The target is Mlab_0931, a UPF0212 protein from the archaeon Methanocorpusculum labreanum. Its site combines a helix, neighbouring strands and a loop, and the binder is a nanobody.

Target sequence: MSDYRVTLEAGWTVKDVESVQDAIGIAVSEAGKRLHPSAKFVDVDVMNMPCPYCGKEINTALVIARTGLVGLLLSMKVFKAENPEHAVHIAKSVIGRALRDVSLSTYSVELIEGDEIAE

Starting nanobody: EVQLVESGGGVVQPGGSLRLSCAASGFNIMFSAMYWYRQAAGIERELIASIDFGGTTNYVDSVKGRFTISRDNSENTMYLQMNSLRAEDTGLYYCAKGRSALGGEDPGPEDMNYWGQGTLVTVSS

A model of the two together, with the target as the first chain:
């Protein structure tokens, strides 16, 4: 069994916003508030992507008709998982329970040094 | 590929000023929790200043009123203005990005996912 850091990507919808900057701020704050009661150990970060025209990093966010869509990265440690797929299942279950109507997909799974020292 | 590059360190007399820079690439500092740490020889890194994605700043008591953290979002660069420098301010200064954009209470080095290389500040007569 090993420990993993699982990162999921989430599409976050924000209503009644005028700018990408406001949409991102609201998305991060809402995600934090919804995670706080039961899953405050989940880290919330803003997803970035390279601009297809210049290659510089831009936020994964847009606003159309006062509706914002913001890409977030949600990460947590999963302890004593059997394998990476098991770690992802646990993370999706924990985060999905707190964020029921939010679509989640796997962004990355990283092994956190071996957790078991056998004799 | 996230990178943080500090600059602006140097040798300065007590009472002098320095401005440190932390140039970021691979993410937007505007929506991150960003931190300055310092490390004197033989001791652990200590948090000295933070700025969250909402622009709220915090300082350790020993630098309050002398140091000012700020950022220029158009240059994707964070700054530390250090005034009234003292000999005990000597050390290696690091910038860091928090794993969470929201920051946290009393974040430690383990709460950072990226670090710069450090820039040396020496305060001596």
């Amino acid at each position: 069994m090993s420990d993993y850091r699982v990162t999921l990507e989430a599409g976050w919808t924000v209503k009644d916003v005028e700018s990408v900057q406001d949409a991102i701020g609201i998305a991060v704050s809402e995600a934090g508030k919804r995670l706080h009661p039961s899953a405050k150990f989940v880290d919330v970060d803003v997803m970035n992507m390279p601009c297809p025209y210049c290659g510089k990093e831009i936020n994964t966010a847009l606003v159309i008709a006062r509706t914002g869509l913001v890409g977030l990265l949600l990460s947590m440690k999963v302890f004593k998982a059997e394998n990476p797929e098991h770690a992802v299942h646990i993370a999706k279950s924990v985060i999905g329970r707190a964020l029921r109507d939010v679509s989640l997909s796997t962004y990355s799974v990283e092994l956190i040094e071996g957790d078991e020292i056998a004799e | 590929e996230v990178q943080l590059v500090e600059s602006g360190g140097g040798v300065v007399q007590p009472g002098g000023s320095l401005r440190l820079s932390c140039a970021a690439s691979g993410f937007n500092i505007m929506f991150s929790a960003m931190y300055w740490y310092r490390q004197a020889a033989g001791i652990e890194r200590e948090l000295i200043a933070s700025i969250d994605f909402g622009g709220t700043t915090n300082y350790v008591d020993s630098v309050k009123g002398r140091f000012t953290i700020s950022r220029d979002n158009s240059e994707n660069t964070m700054y530390l203005q250090m005034n009234s420098l003292r000999a005990e301010d000597t050390g290696l200064y690091y910038c860091a990005k928090g794993r969470s954009a929201l920051g946290g209470e009393d974040p430690g080095p383990e709460d950072m996912n990226y670090w710069g290389q450090g820039t040396l500040v020496t305060v001596s007569s």

Every structure and outcome here is computed rather than measured. Numbering is sequential along each chain, not by an antibody scheme, and residues are the binder's unless marked as the target's.

## Round 1

In CDR1, N28 hydrogen-bonds to target N59, M30 touches target Q21, and F31 touches target Q21, I24 and N59. CDR3's G103 has no steady partner. What do N28T, M30Q, F31Y and G103S do to target engagement?

Prediction: Probably little, so the starting design stays. T28 adds a hydrogen bond to target N48, but Q30 and Y31 withdraw from target Q21, perhaps offsetting it.

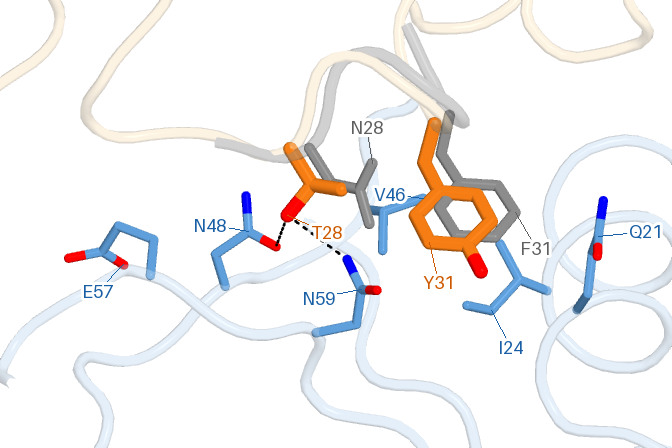
F31Y and N28T near target I24 and N59, with old side chains gray, new ones orange and target residues blue. In every panel, a dashed line is a polar contact in that particular model; some don't hold up in repeat predictions, and the text doesn't count them.

## Round 2

CDR3's L102 rests on target V28 and V44. Does L102F, with N28S and M30Q, compromise binding?

Prediction: It strengthens binding, giving the best design so far. F102 keeps both valines and reaches target G32, where the absence of a side chain may leave room for a ring. S28 retains its hydrogen bond, while Q30 only grazes target Q21.

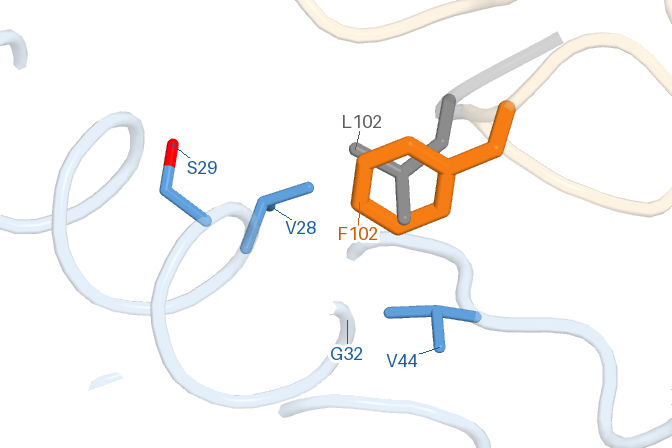
L102F beside target V28, G32 and V44.

## Round 3

F31 and CDR2's F53 lie against the target helix, S28 bonds to target N59, and CDR3's S100 to target V44's backbone. Is binding lost with S28H, F31H, F53W and S100K?

Prediction: Yes, it declines sharply. No reliable pose emerges, so crowding by the larger side chains is only a guess.

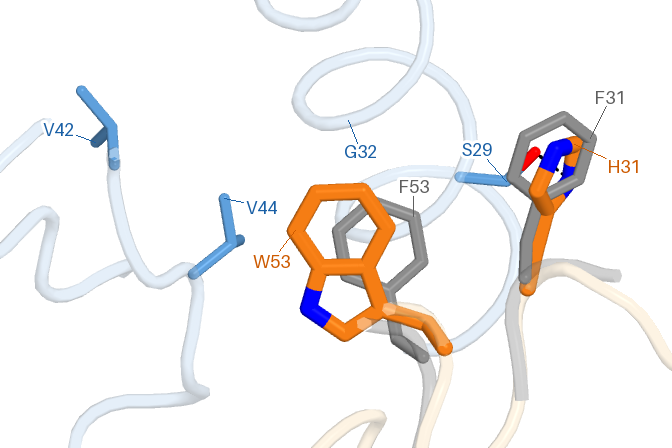
F31H and F53W, with the earlier binder overlaid, and target S29, G32, V42 and V44.

## Round 4

CDR3's R99 touches target D43 and the like-charged target R5, while G104 has no steady partner. How do S28T, F31Y, R99F and G104I affect engagement?

Prediction: Probably no change, and none is kept. F99 touches the same pair and I104 finds no partner. Removing the apparent repulsion brings no evident gain in this combination.

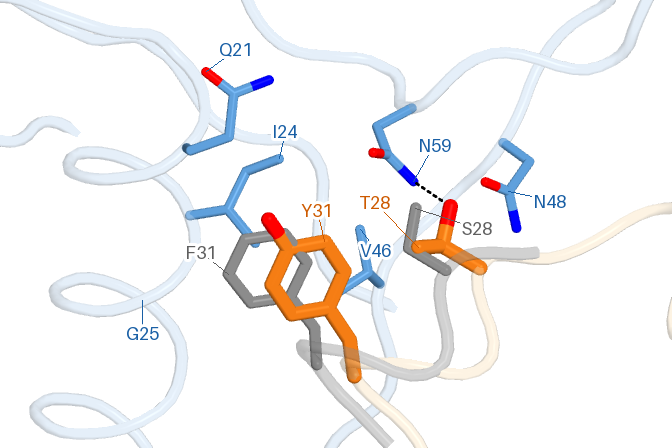
F31Y and S28T near target I24, V46 and N59.

## Round 5

Neither G104 nor D106 in CDR3 steadily contacts the target. Do G104R and D106P compromise binding?

Prediction: No, binding is intact but no better, and neither is kept. R104 forms a salt bridge with target D43 and hydrogen bonds to the backbone of target K40 and F41. The contacts don't explain the lack of gain.

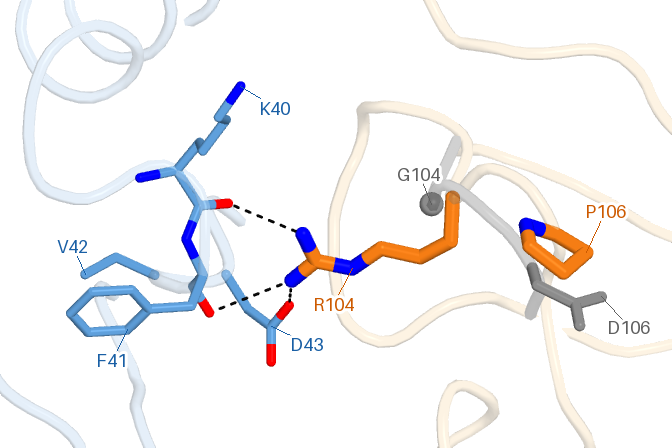
G104R and D106P with target K40 through D43.

## Round 6

Q30 grazes target Q21, and F102 covers target V28, G32 and V44. Is binding lost with Q30M and F102L?

Prediction: Yes, it declines. M30 regains target Q21, but L102 misses target G32. The ring's reach probably matters, although the two positions again change together.

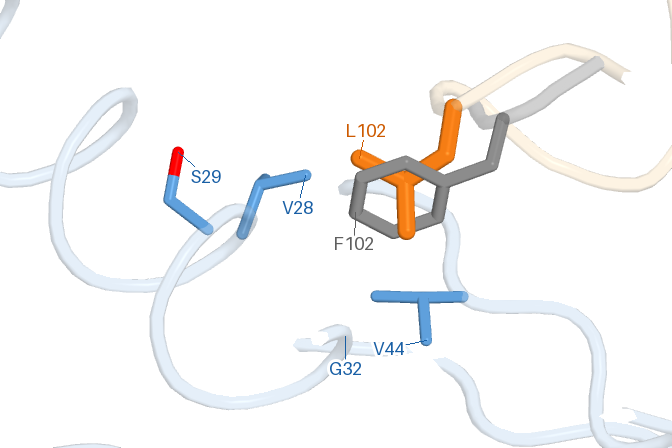
F102L beside target V28, G32 and V44.

## Round 7

I29 and G104 lack steady partners, while Q30 and CDR3's N113 skim target Q21 and D45, respectively. What do I29V, Q30E, G104R and N113D do to engagement?

Prediction: They probably strengthen it, and all carry forward. R104 pairs with target D43 and bonds to target F41's backbone. V29 and E30 add no contacts, and D113 sits near the like-charged target D45. R104 is a plausible contributor, but given round 5, either proline masked its benefit or the other edits help here.

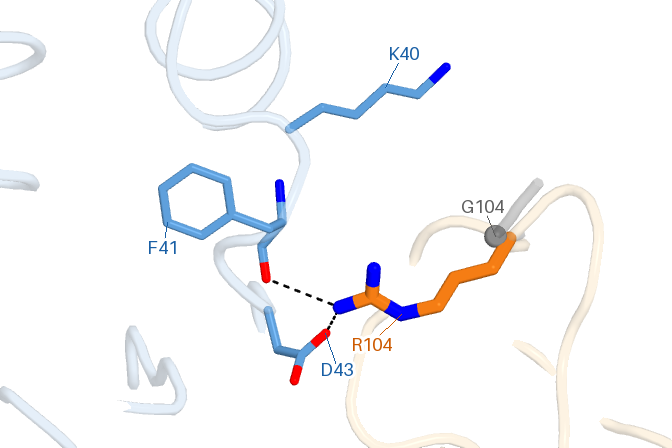
G104R with target K40, F41 and D43.

## Round 8

S28 bonds to target N59 and R104 to target F41 and D43, while V29 and CDR2's G54 lack partners. Do S28T, V29I, G54F and R104L compromise binding?

Prediction: Yes, severely. L104 loses arginine's contacts, F54 merely brushes target S29, and F53 slips off target V28 and S29. Both lost charge pairing and disturbed packing may contribute.

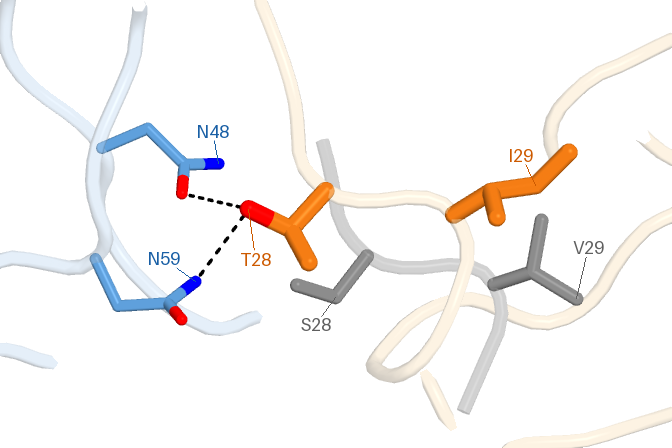
S28T and V29I with target N48 and N59.

## Round 9

S28 bonds to target N59, and G103 has no steady contact. Is binding lost with S28T and G103R?

Prediction: No, it's gained, and this becomes the best design so far. T28 keeps the bond and R103 finds no lasting partner, so the contacts leave the gain unexplained.

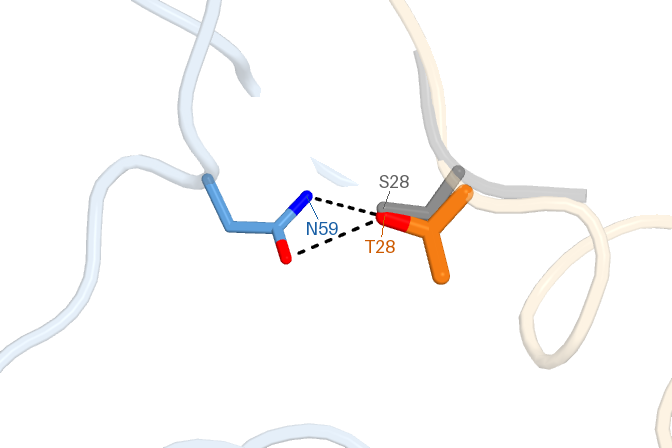
S28T beside target N59.

## Round 10

R99 and S100 lie against target D43, and F102 spans the target's helix and strand. How do R99Y, S100V and F102Y affect engagement?

Prediction: Probably far weaker engagement, with no dependable pose. Position 99 accepted a ring in round 4, so suspicion falls more on branched valine beside the strand or Y102's hydroxyl in a nonpolar patch.

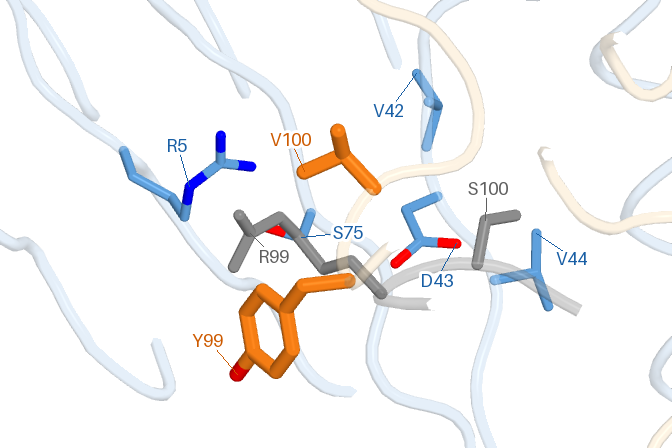
R99Y and S100V with target R5, D43 and V44.

## Round 11

CDR1's G26 skims target N48 and E57, F31 covers target Q21, I24 and V46, and R99 and S100 meet target D43. Do G26H, F31E, R99W and S100V compromise binding?

Prediction: Yes, greatly, and the binder's placement is uncertain. Glutamate probably suits F31's largely nonpolar patch poorly, though S100V is again a suspect.

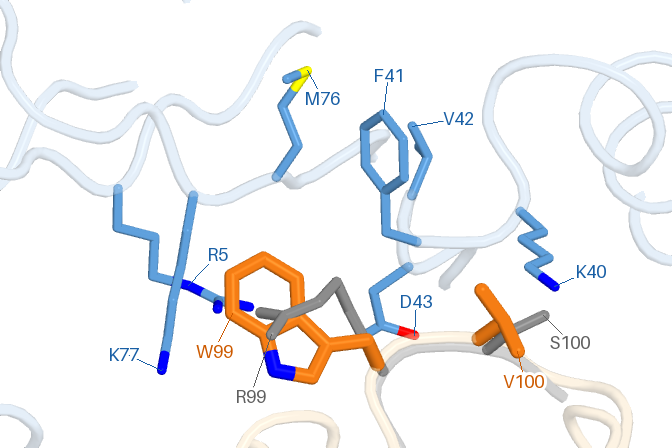
R99W and S100V, with the earlier binder overlaid, and target R5, F41 and D43.

## Round 12

F102 reaches target G32 and R104 pairs with target D43, while G54 and CDR1's S32 lack partners. Is binding lost with S32A, G54D, F102L and R104G?

Prediction: Yes, it falls steeply, and the pose changes. L102 and G104 make backbone hydrogen bonds to target V44 and D43, respectively, apparently poor substitutes for the ring and salt bridge.

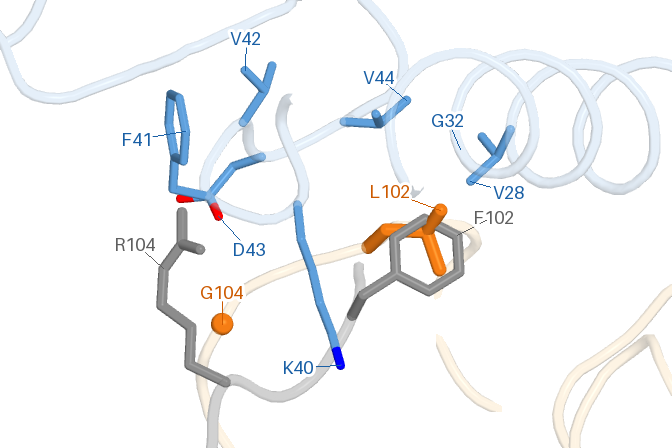
F102L and R104G with target V28, G32, D43 and V44.

## Round 13

F31 and F53 cover the target helix, while S100 and R104 contact target D43. What do F31K, F53S, S100Q and R104Y do to engagement?

Prediction: They probably weaken it greatly. No trustworthy pose remains. Stripping two rings from the helix is a plausible cause, but no edit is isolated.

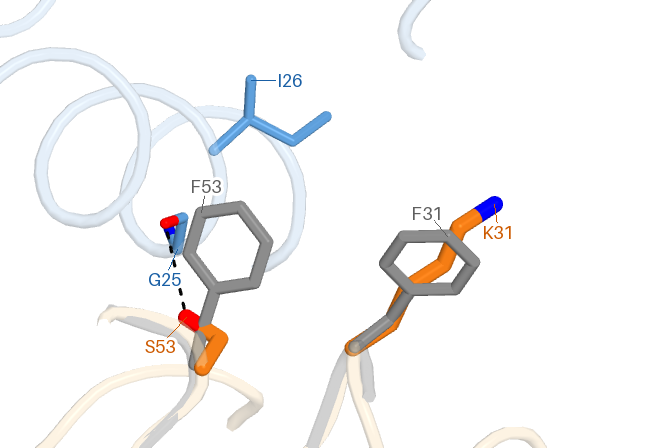
F53S and F31K, with the earlier binder overlaid, and target G25 and I26.

## Round 14

V29 has no partner, F102 touches target V28, G32 and V44, R104 holds target F41 and D43, and D113 neighbours target D45. Do V29I, F102L, R104G and D113N compromise binding?

Prediction: Yes, severely. L102 keeps only target V28, and G104 holds nothing. Any repulsion relieved by N113 seems too small to compensate.

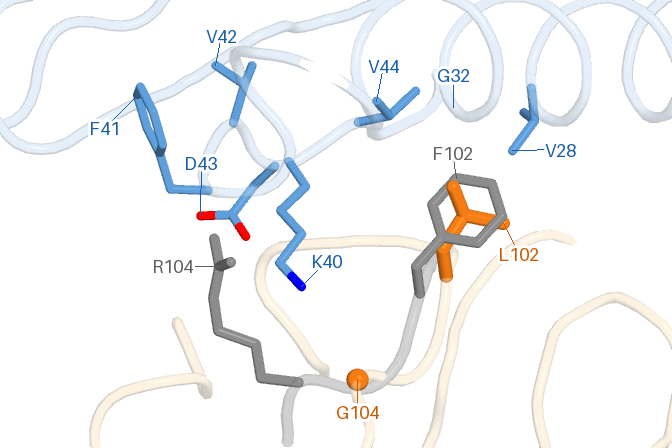
F102L and R104G with target V28, F41, D43 and V44.

## Round 15

F102 and R104 contact the target's helix, strand and loop between them, whereas V29 and G54 lack partners. Is binding lost with V29I, G54D, F102L and R104L?

Prediction: Yes, by a wide margin. L102 misses target G32 and L104 has no steady contact, suggesting that nonpolar bulk cannot replace arginine's charge and hydrogen bonds.

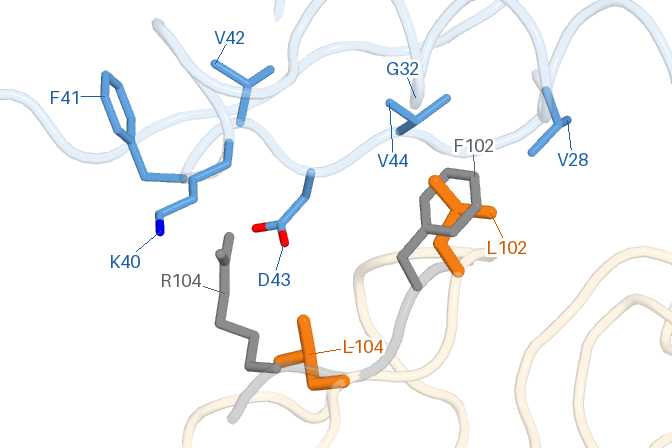
F102L and R104L with target G32, F41 and D43.

## Round 16

T28 bonds to target N59, R104 holds target F41 and D43, and D106 has no partner. How do T28N, R104P and D106P affect engagement?

Prediction: Probably much weaker engagement. N28 keeps its bond, but P104 makes no steady contact and S100 loses its bond to target V44. With F102 retained, this points to arginine's loss or to prolines constraining CDR3.

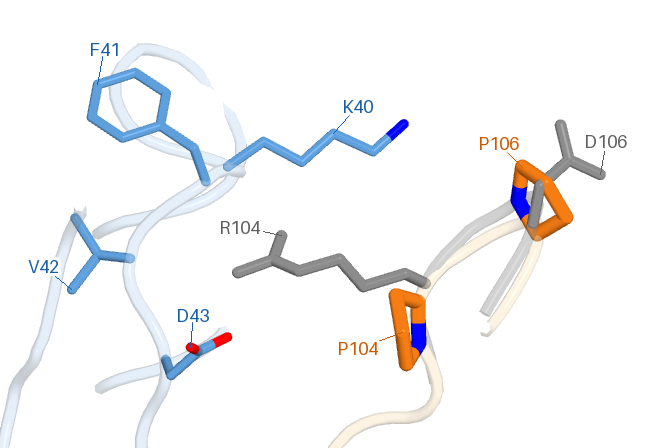
R104P and D106P with target K40 through D43.

## Round 17

S100 bonds to target V44's backbone, F102 covers target V28, G32 and V44, and R104 pairs with target D43. Do S100T, F102L and R104L compromise binding?

Prediction: Yes, heavily, leaving no reliable pose. Threonine keeps a hydroxyl but may crowd the strand, although the other two edits already accompanied a large decline in round 15.

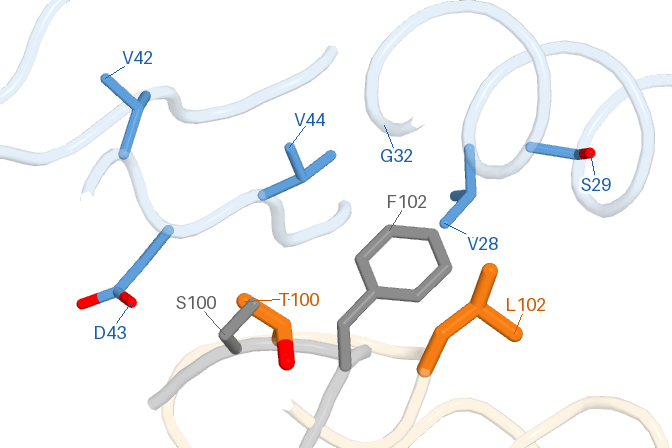
F102L and S100T with target V28, G32, D43 and V44.

## What the predictions favor

The overall best design comes from round 9 and is predicted to bind far better than the start. It carries N28T, I29V, M30E, L102F, G103R, G104R and N113D.

Final nanobody: EVQLVESGGGVVQPGGSLRLSCAASGFTVEFSAMYWYRQAAGIERELIASIDFGGTTNYVDSVKGRFTISRDNSENTMYLQMNSLRAEDTGLYYCAKGRSAFRREDPGPEDMDYWGQGTLVTVSS

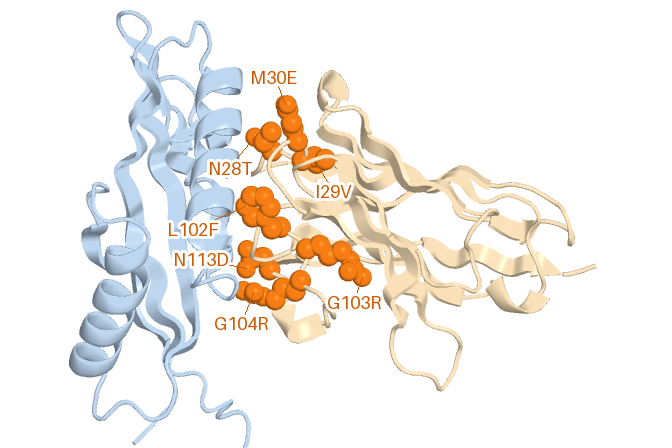
The final complex, with the target pale blue, the binder pale orange and changed side chains as orange spheres.

The predictions favor aromatic rings along the target helix: F31 over target I24, F53 over target G25, V28 and S29, and F102 between target G32 and V44. Along the strands they favor polar partners: a small hydrogen-bonding residue such as T28 for target N59, compact S100 and A101 bonding to target V44's backbone, and positive R104 for target D43. K97 pairs with target D45, though neither it nor A101 is ever varied.

The edits come in groups, so individual blame is tentative. Even so, the predictions argue against charged residues at 31, replacing F53, enlarging S100, shrinking F102 to leucine, and trading R104 for an uncharged residue.